The target is ribosome-binding factor A from Malacoplasma penetrans: MKHMSNVKIERYESIIKDLISHAITTLVYDDLIKQATVHYVTLSKDKSIAKVYISCYDKTIIDKILKKINGASGFFRTILAKNLNLRKAPAIVFLNDESIDKIDEINSLLEQIKGK

The starting binder is an antibody Fv: VH: QVQLVESGGGVVRPGRSLRLSCAASGFTFSDHIMNWVRQAPGKGLEWVAYINDDGNKKYYRDSVKGRFTISRDDSKNTLYLQMNSLRTEDTAVYYCARIGTVIEGGLYLLAGLDVWGLGTTVTVSS VL: DIVMTQSPLSLSVTPGEPASISCRSSQSYDSSDINLVVDWYLQKPGHSPQLLIYLDSNRASGVPDRFSGSGSGTEYTLKISRVEAEDVGVYYCMQYYIYYITFGQGTKLEIK

The predicted pose of the binder on its target:
């Protein structure tokens, strides 16, 4: 039961990730936004909210990217609405994917320990 | 007025080369993604090549990849298509086309091929 | 590869009557070749193509409101609520993909 429910959610999360990544690549002209990479998506159990985690190689611009792309969340929601088999497309929130930052922080600490 | 004017078409034998030019006026050329689209006699539209605004992303249809090179010179407001190793199936009217943009929530989005040139005819025959 | 299939390929319409043209992508959704939006173009006899509809449903500048676009998933439709003599020509759908652009084969609209 719960495993079957999670498989459906994970399938939608994968589809949303691909739709958003493809839309950024093919439909967005904005040079700032094109520096973003969609890492993963989490979808609420009731499928009302999709959290889209993005990263950027240049950490100094991520907040600027987030402000701008969240301003266009309605456009991305329209993309979801036409491609998902849901009565109502989830609202979209773009967030900083800090998991890459945590991995880099851990690796840097390990290098410091080794260098001793 | 916004305008694209192609030139450089002609009649050539297979295996030869041609260079097409597209002169842009009435808009900021350096702000736009540009494309070449062709149409064989009596046939439909066929996309050929894409170049982004700063010129560092170029894409080609498979049948011309390795033979055709798209380029731009923003100081001359000119788009180019270098066509090498031409084949009879490359016979077509070649259009230069601009991708338009629209703003949604402060984000710039692609809004279709909104300006087209009149085309220049390339005929490859023996 | 993604193929855009238009239907019908030819259409004969009495002036003042509606017309509908469909465009179908050959692919189902997957991670590399997603159908996101469709644009529509008209090529009038002897002319270059012109943009009618972008991002599925937005009319380009100067396009009359009798033209409308819609669709979802792999099926997209251009509708003309009342066909006029100036609407004669070939209609093309177009789709953006990663690394390439593809057109439908075209639908010729004639006045009967």

The site is mostly helical. One stretch runs from Arg11 past His22 to Leu27, leading into a loop of Val28, Tyr29 and Asp30, and another runs from Lys68 to Asn83. The heavy chain gathers around Tyr29 and reaches Ala72 and Phe75, while the light chain covers His22 and Lys82.

Binder residues carry H: or L: for heavy or light chain and are numbered sequentially along each. Unprefixed residues are the target's. Every structure and binding outcome here is computed rather than measured.

## Mutant 1: H:Leu110 to Ser

In CDR-H3, H:Leu110 pairs its backbone with Leu27 and rests against Leu27 and Tyr29. No effect on affinity is expected from serine, so the starting design remains the current lead. The Tyr29 contact goes, but the backbone hydrogen bond survives and may matter more.

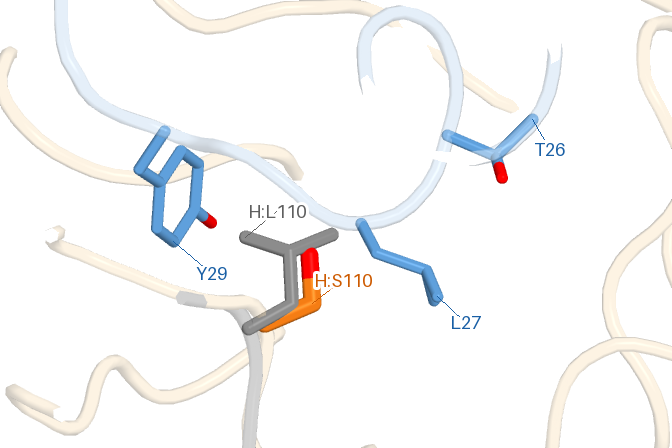
H:Leu110 to Ser beside Thr26, Leu27 and Tyr29, with the old side chain gray, the new one orange and the target blue. Here and below, any dashes link polar atoms that lie close in one sampled model; only those that persist from model to model count as bonds in the text.

## Mutant 2: L:Ile98 to Asp

L:Ile98 in CDR-L3 lies against His22 and Thr25. With aspartate, the binder is predicted to hold the target more tightly, and the edit is kept. L:Asp98 hydrogen-bonds to His22 and makes a backbone hydrogen bond with Thr26, while L:Tyr97 also bonds to His22. This polar network plausibly explains the gain.

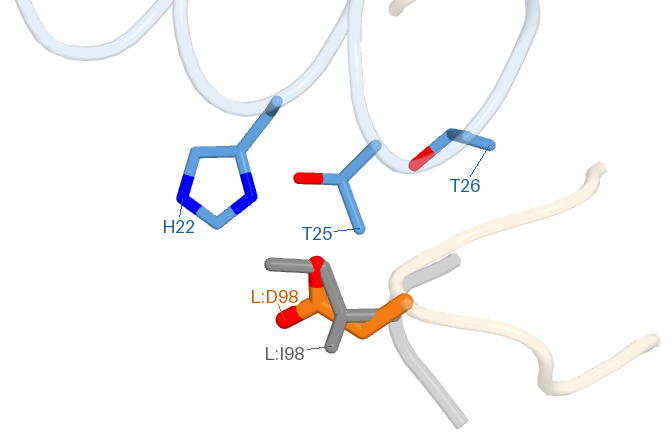
L:Ile98 to Asp beside His22, Thr25 and Thr26.

## Mutant 3: H:Gly105 to Phe, H:Leu107 to Ile

In CDR-H3, the glycine grazes Gly71 and Ala72, and the leucine contacts Val28, Asp30, Ile33, Ala72 and Phe76. The pair gives a better predicted binder and carries forward. H:Phe105 covers Ala72, Gly74 and Phe75, while H:Ile107 meets Ile33, Lys68 and Ala72. Small helix residues probably leave room for the ring, though neither edit is tested alone.

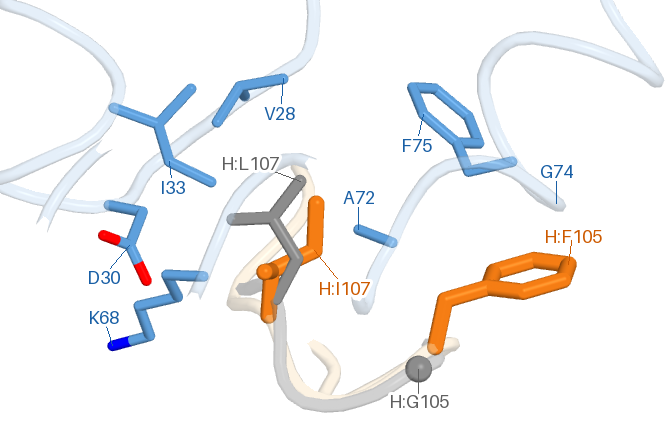
H:Gly105 to Phe and H:Leu107 to Ile near Ile33, Lys68, Ala72, Gly74 and Phe75.

## Mutant 4: H:Ile33 to Tyr, H:Tyr108 to Ile

Both residues, in CDR-H1 and CDR-H3 respectively, touch Tyr29, and H:Tyr108 also pairs with its backbone. Modelled binding surpasses that of the current lead, so both edits stay. The Tyr29 contacts persist, and H:Ile108 extends the backbone pairing to Asp30. A closer fit along the loop may help, but the credit cannot be divided.

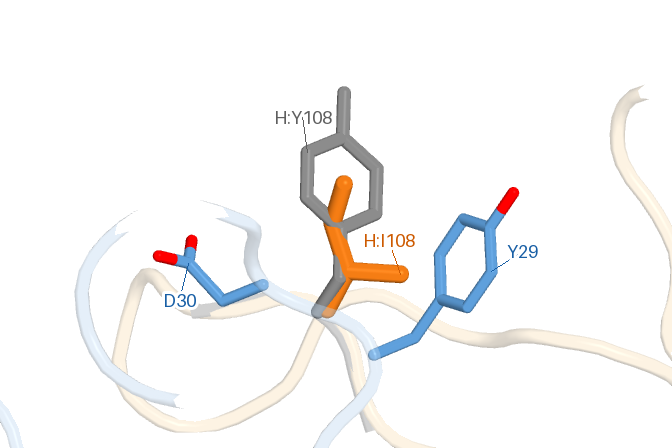
H:Tyr108 to Ile beside Tyr29 and Asp30.

## Mutant 5: H:Asp31 to Asn, H:Ile107 to Lys

H:Asp31 in CDR-H1 makes a backbone hydrogen bond with Tyr29, and H:Ile107 sits among Asp30, Ile33, Lys68 and Ala72. The expected effect on affinity is severely detrimental, and the edits are dropped. No reliable bound arrangement emerges, so the new contacts are unknown. One suspect is the positive charge entering a partly hydrophobic patch beside Lys68.

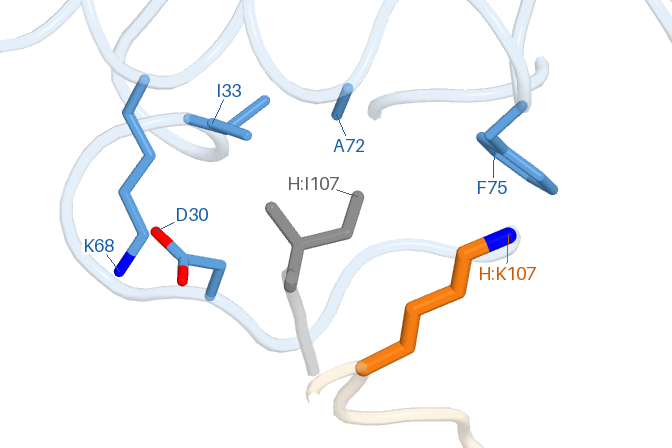
H:Ile107 to Lys, laid onto the earlier design's pose, near Asp30, Ile33, Lys68 and Ala72.

## Mutant 6: H:Phe105 to Arg, L:Asp98 to Ser

The phenylalanine covers Ala72, Gly74 and Phe75, and the aspartate engages His22 and Thr26. With these edits, the binder is predicted to bind far less tightly, and neither is kept. Arginine loses Phe75 and serine loses His22, so two separate patches probably weaken together.

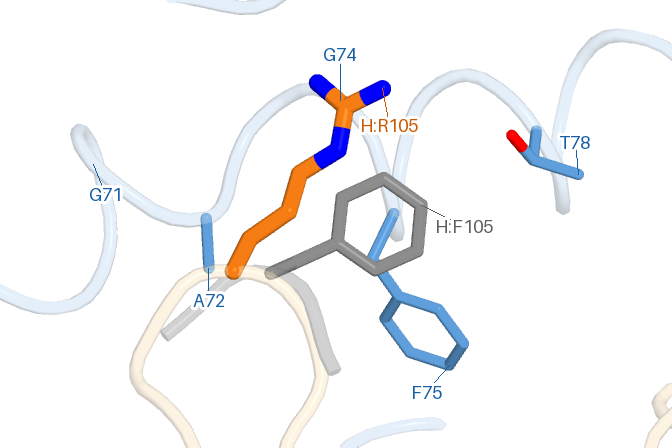
H:Phe105 to Arg near Ala72, Gly74 and Phe75.

## Mutant 7: H:Tyr33 to Ile, L:Asp98 to Leu

H:Tyr33 leans on Tyr29, and L:Asp98 bonds with His22 and Thr26. The prediction is essentially no change in binding, and the current lead stands. Isoleucine still reaches Tyr29, while leucine trades hydrogen bonds for packing against His22 and Thr25. Despite mutant 2, the charge of L:Asp98 seems dispensable in this background.

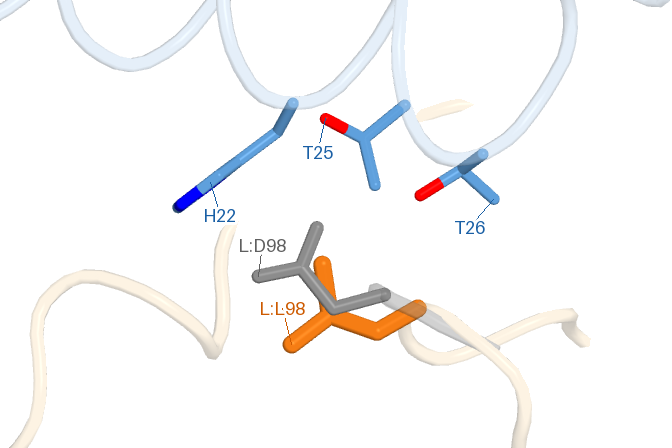
L:Asp98 to Leu beside His22, Thr25 and Thr26.

## Mutant 8: L:Ser31 to Asp, L:Ser32 to Ile, L:Tyr96 to Arg

Neither CDR-L1 serine has a lasting target contact, while L:Tyr96 in CDR-L3 touches Thr26. Computed binding exceeds that of the current lead, and all three edits are adopted. L:Ile32 now meets Ile15, L:Asp31 has no steady partner, and L:Arg96 only skims Thr26 and Leu27. Elsewhere, H:Leu110 gains Val28. Added hydrophobic contact is a likely cause, though no edit is isolated.

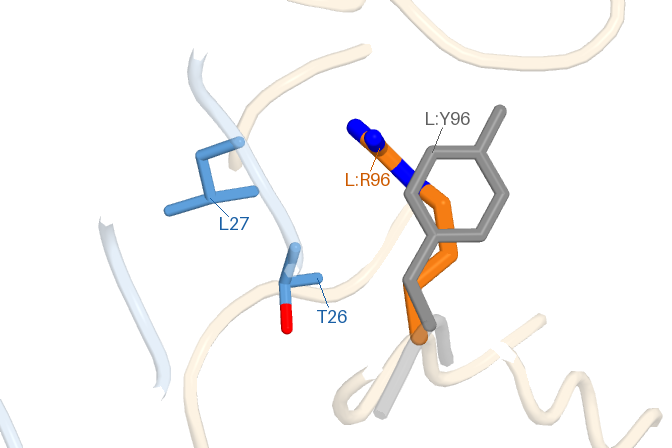
L:Tyr96 to Arg near Thr26 and Leu27.

## Mutant 9: H:Gly106 to Tyr

This CDR-H3 glycine just brushes Lys68. The predicted effect on affinity is detrimental, so glycine stays. Tyrosine makes the same marginal contact, which leaves the loss unexplained. Perhaps the loop needs a backbone conformation that glycine adopts more easily.

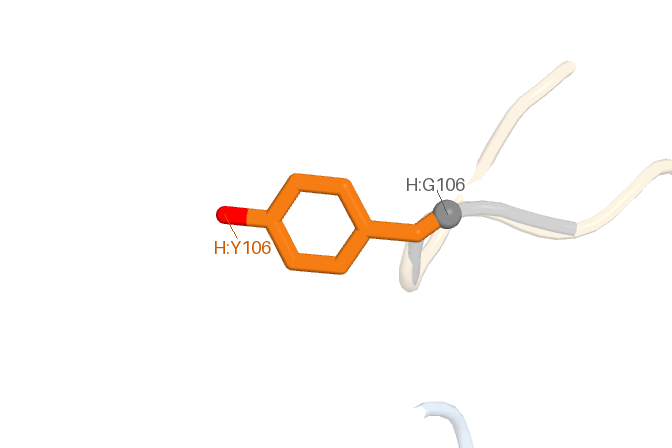
H:Gly106 to Tyr, with no target residue close enough to draw.

## Mutant 10: H:Asp53 to Glu, L:Asn35 to Ser, L:Leu36 to Asp

H:Asp53 in CDR-H2 hydrogen-bonds to Tyr29. In CDR-L1, L:Asn35 makes a backbone bond with Asn83, and L:Leu36 nestles against His22, Ala23 and Thr26. With these edits, the modelled binder holds far less tightly and is discarded.

H:Glu53 loses the Tyr29 hydrogen bond and forms a salt bridge with Lys34, close to the target's like-charged Asp31. L:Ser35 keeps its backbone bond. L:Asp36 bonds to His22 but gives up Ala23 and Thr26. Putting a carboxylate in a leucine's place is probably costly, although the other edits may contribute.

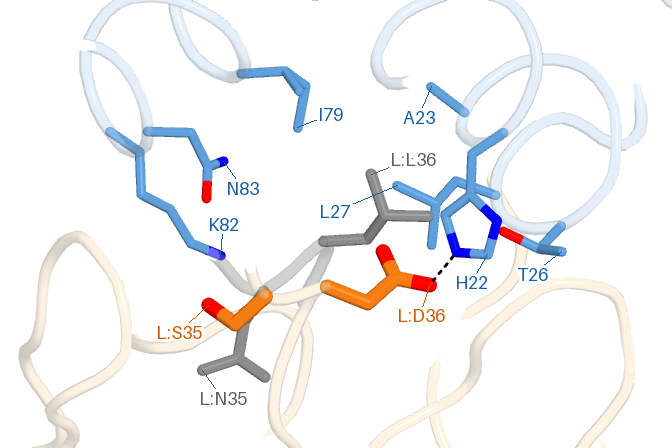
L:Leu36 to Asp and L:Asn35 to Ser near His22, Ala23, Thr26, Lys82 and Asn83.

## Mutant 11: L:Tyr97 to Asp, L:Asp98 to Gly

Both CDR-L3 residues lie against His22 and hydrogen-bond to it, and L:Asp98 also engages Thr25 and Thr26. The result is a worse predicted binder, which is set aside. Both replacements make only glancing contact, suggesting that the hold on His22 matters.

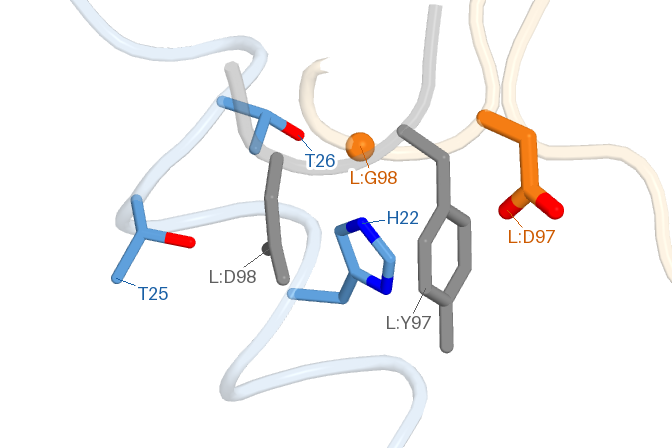
L:Tyr97 to Asp and L:Asp98 to Gly beside His22, Thr25 and Thr26.

## Mutant 12: H:Leu110 to Tyr, L:Tyr29 to Gln

H:Leu110 spans Leu27, Val28 and Tyr29, while L:Tyr29 in CDR-L1 hardly reaches Ile15 and Asp18. Predicted binding resembles that of the current lead, which is retained. H:Tyr110 keeps the Leu27 backbone pairing, as serine did, and the glutamine has no stable contact. H:Asp31 and H:Asp53 lose their bonds to Tyr29, perhaps offset by gains such as a salt bridge from L:Asp31 to Arg11.

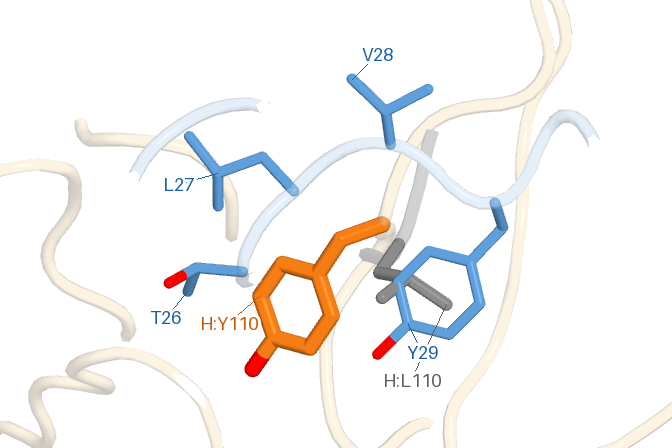
H:Leu110 to Tyr beside Leu27, Val28 and Tyr29.

## Mutant 13: H:Ser30 to Thr, L:Leu36 to Phe

H:Ser30 in CDR-H1 grazes Tyr29, and L:Leu36 fits against His22, Ala23 and Thr26. Affinity is expected to suffer, so neither edit is kept. Threonine remains peripheral, whereas phenylalanine loses the leucine's packing, and L:Asp98 lets go of His22. The ring may be too bulky for this spot.

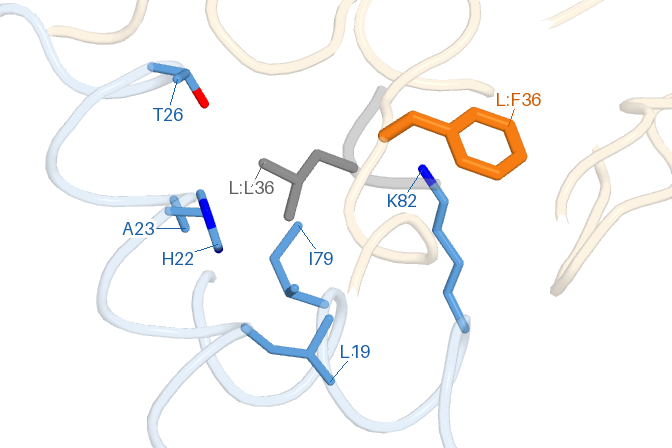
L:Leu36 to Phe near His22, Ala23, Thr26 and Lys82.

## Mutant 14: H:Tyr33 to Val, L:Arg96 to Lys

The tyrosine contacts Tyr29, and the arginine skims Thr26 and Leu27. With these edits, the binder is predicted to bind about as tightly, leaving the current lead in place. Valine loses Tyr29 and lysine settles against Thr26. Either the changes offset each other or neither side chain contributes much.

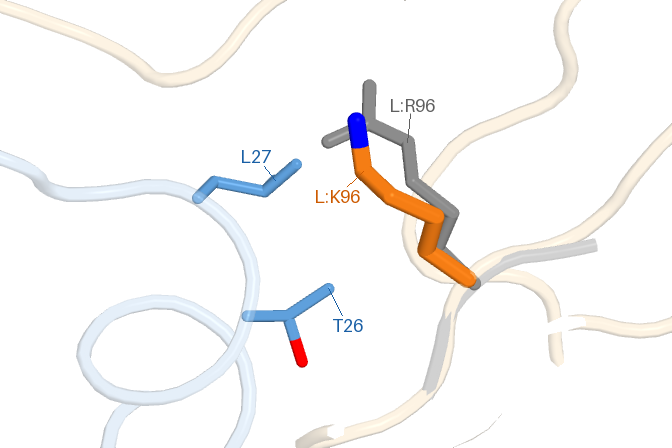
L:Arg96 to Lys near Thr26 and Leu27.

## Mutant 15: H:Leu110 to Thr, L:Asp56 to Arg

H:Leu110 lies along Leu27 to Tyr29, and L:Asp56 in CDR-L2 forms a salt bridge with Lys82. The pair makes a far worse predicted binder and is rejected. Threonine keeps the backbone pairing and adds hydrogen bonds to the Thr26 and Leu27 backbone. Arginine forfeits the salt bridge, and L:Leu36 and L:Ser72 also lose Lys82. Since H:Leu110 tolerates other replacements, the charge reversal is the likelier cause.

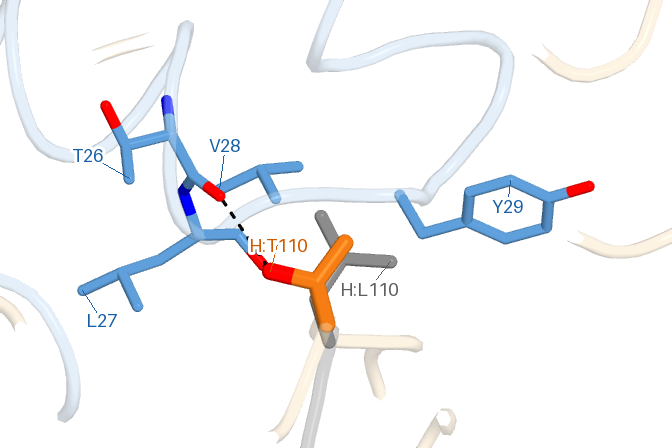
H:Leu110 to Thr beside Thr26, Leu27, Val28 and Tyr29.

## Mutant 16: H:Ile108 to Thr, L:Asp56 to Gln, L:Asp98 to Glu

H:Ile108 pairs with the backbone of Tyr29 and Asp30, L:Asp56 bridges to Lys82, and L:Asp98 engages His22, Thr25 and Thr26. Computed binding trails that of the current lead, and the edits are dropped. Glutamate preserves the aspartate's contacts, but threonine loses the Asp30 bond and glutamine scarcely reaches Lys82. Either loss could account for the decline.

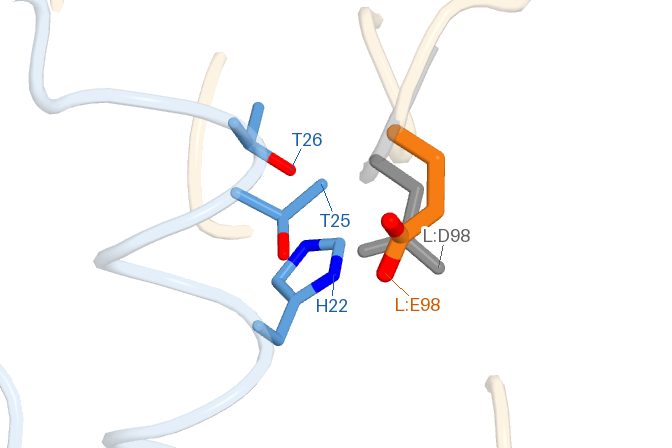
L:Asp98 to Glu beside His22, Thr25 and Thr26.

## The final design and what this target wants

The best design is mutant 8, which also carries the edits of mutants 2, 3 and 4. Its interface is confidently modelled, and it is predicted to bind far better than the start.

Final sequence: VH: QVQLVESGGGVVRPGRSLRLSCAASGFTFSDHYMNWVRQAPGKGLEWVAYINDDGNKKYYRDSVKGRFTISRDDSKNTLYLQMNSLRTEDTAVYYCARIGTVIEFGIILLAGLDVWGLGTTVTVSS VL: DIVMTQSPLSLSVTPGEPASISCRSSQSYDDIDINLVVDWYLQKPGHSPQLLIYLDSNRASGVPDRFSGSGSGTEYTLKISRVEAEDVGVYYCMQRYDYYITFGQGTKLEIK

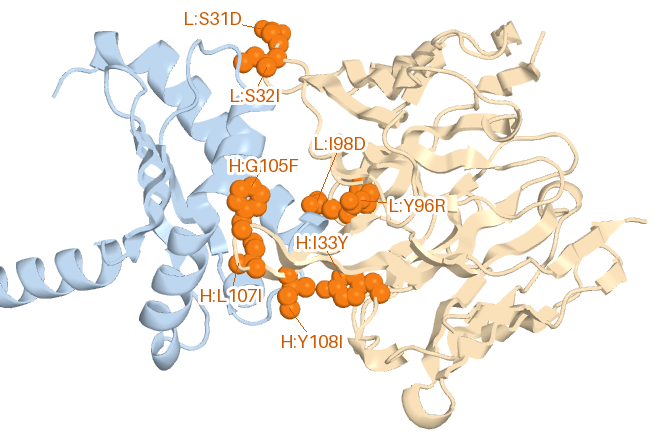
The final complex, with the target pale blue, the binder pale orange and side chains that differ from the start as orange spheres.

The predictions favor a CDR-H3 that pairs its backbone with Leu27, Tyr29 and Asp30 through H:Ile108 and H:Leu110. They also favor hydrophobic cover around Ala72 and Phe75, from the aromatic H:Phe105 and the aliphatic H:Ile107, with H:Gly106 left between them. On the light chain, they favor an acid at L:Asp56 facing Lys82, a medium aliphatic side chain at L:Leu36, and possibly a hydrophobe at L:Ile32 for Ile15. His22 is best kept engaged by L:Tyr97 and L:Asp98, although leucine packing appears able to replace the aspartate's bonds. The side chains of H:Tyr33, H:Leu110 and L:Arg96 look more forgiving.

The predictions argue against positive charge in place of H:Phe105, H:Ile107 or L:Asp56, an acid or a ring in place of L:Leu36, and trimming the residues around His22. Those warnings all come from combined edits, so they are less certain than the one against tyrosine at H:Gly106.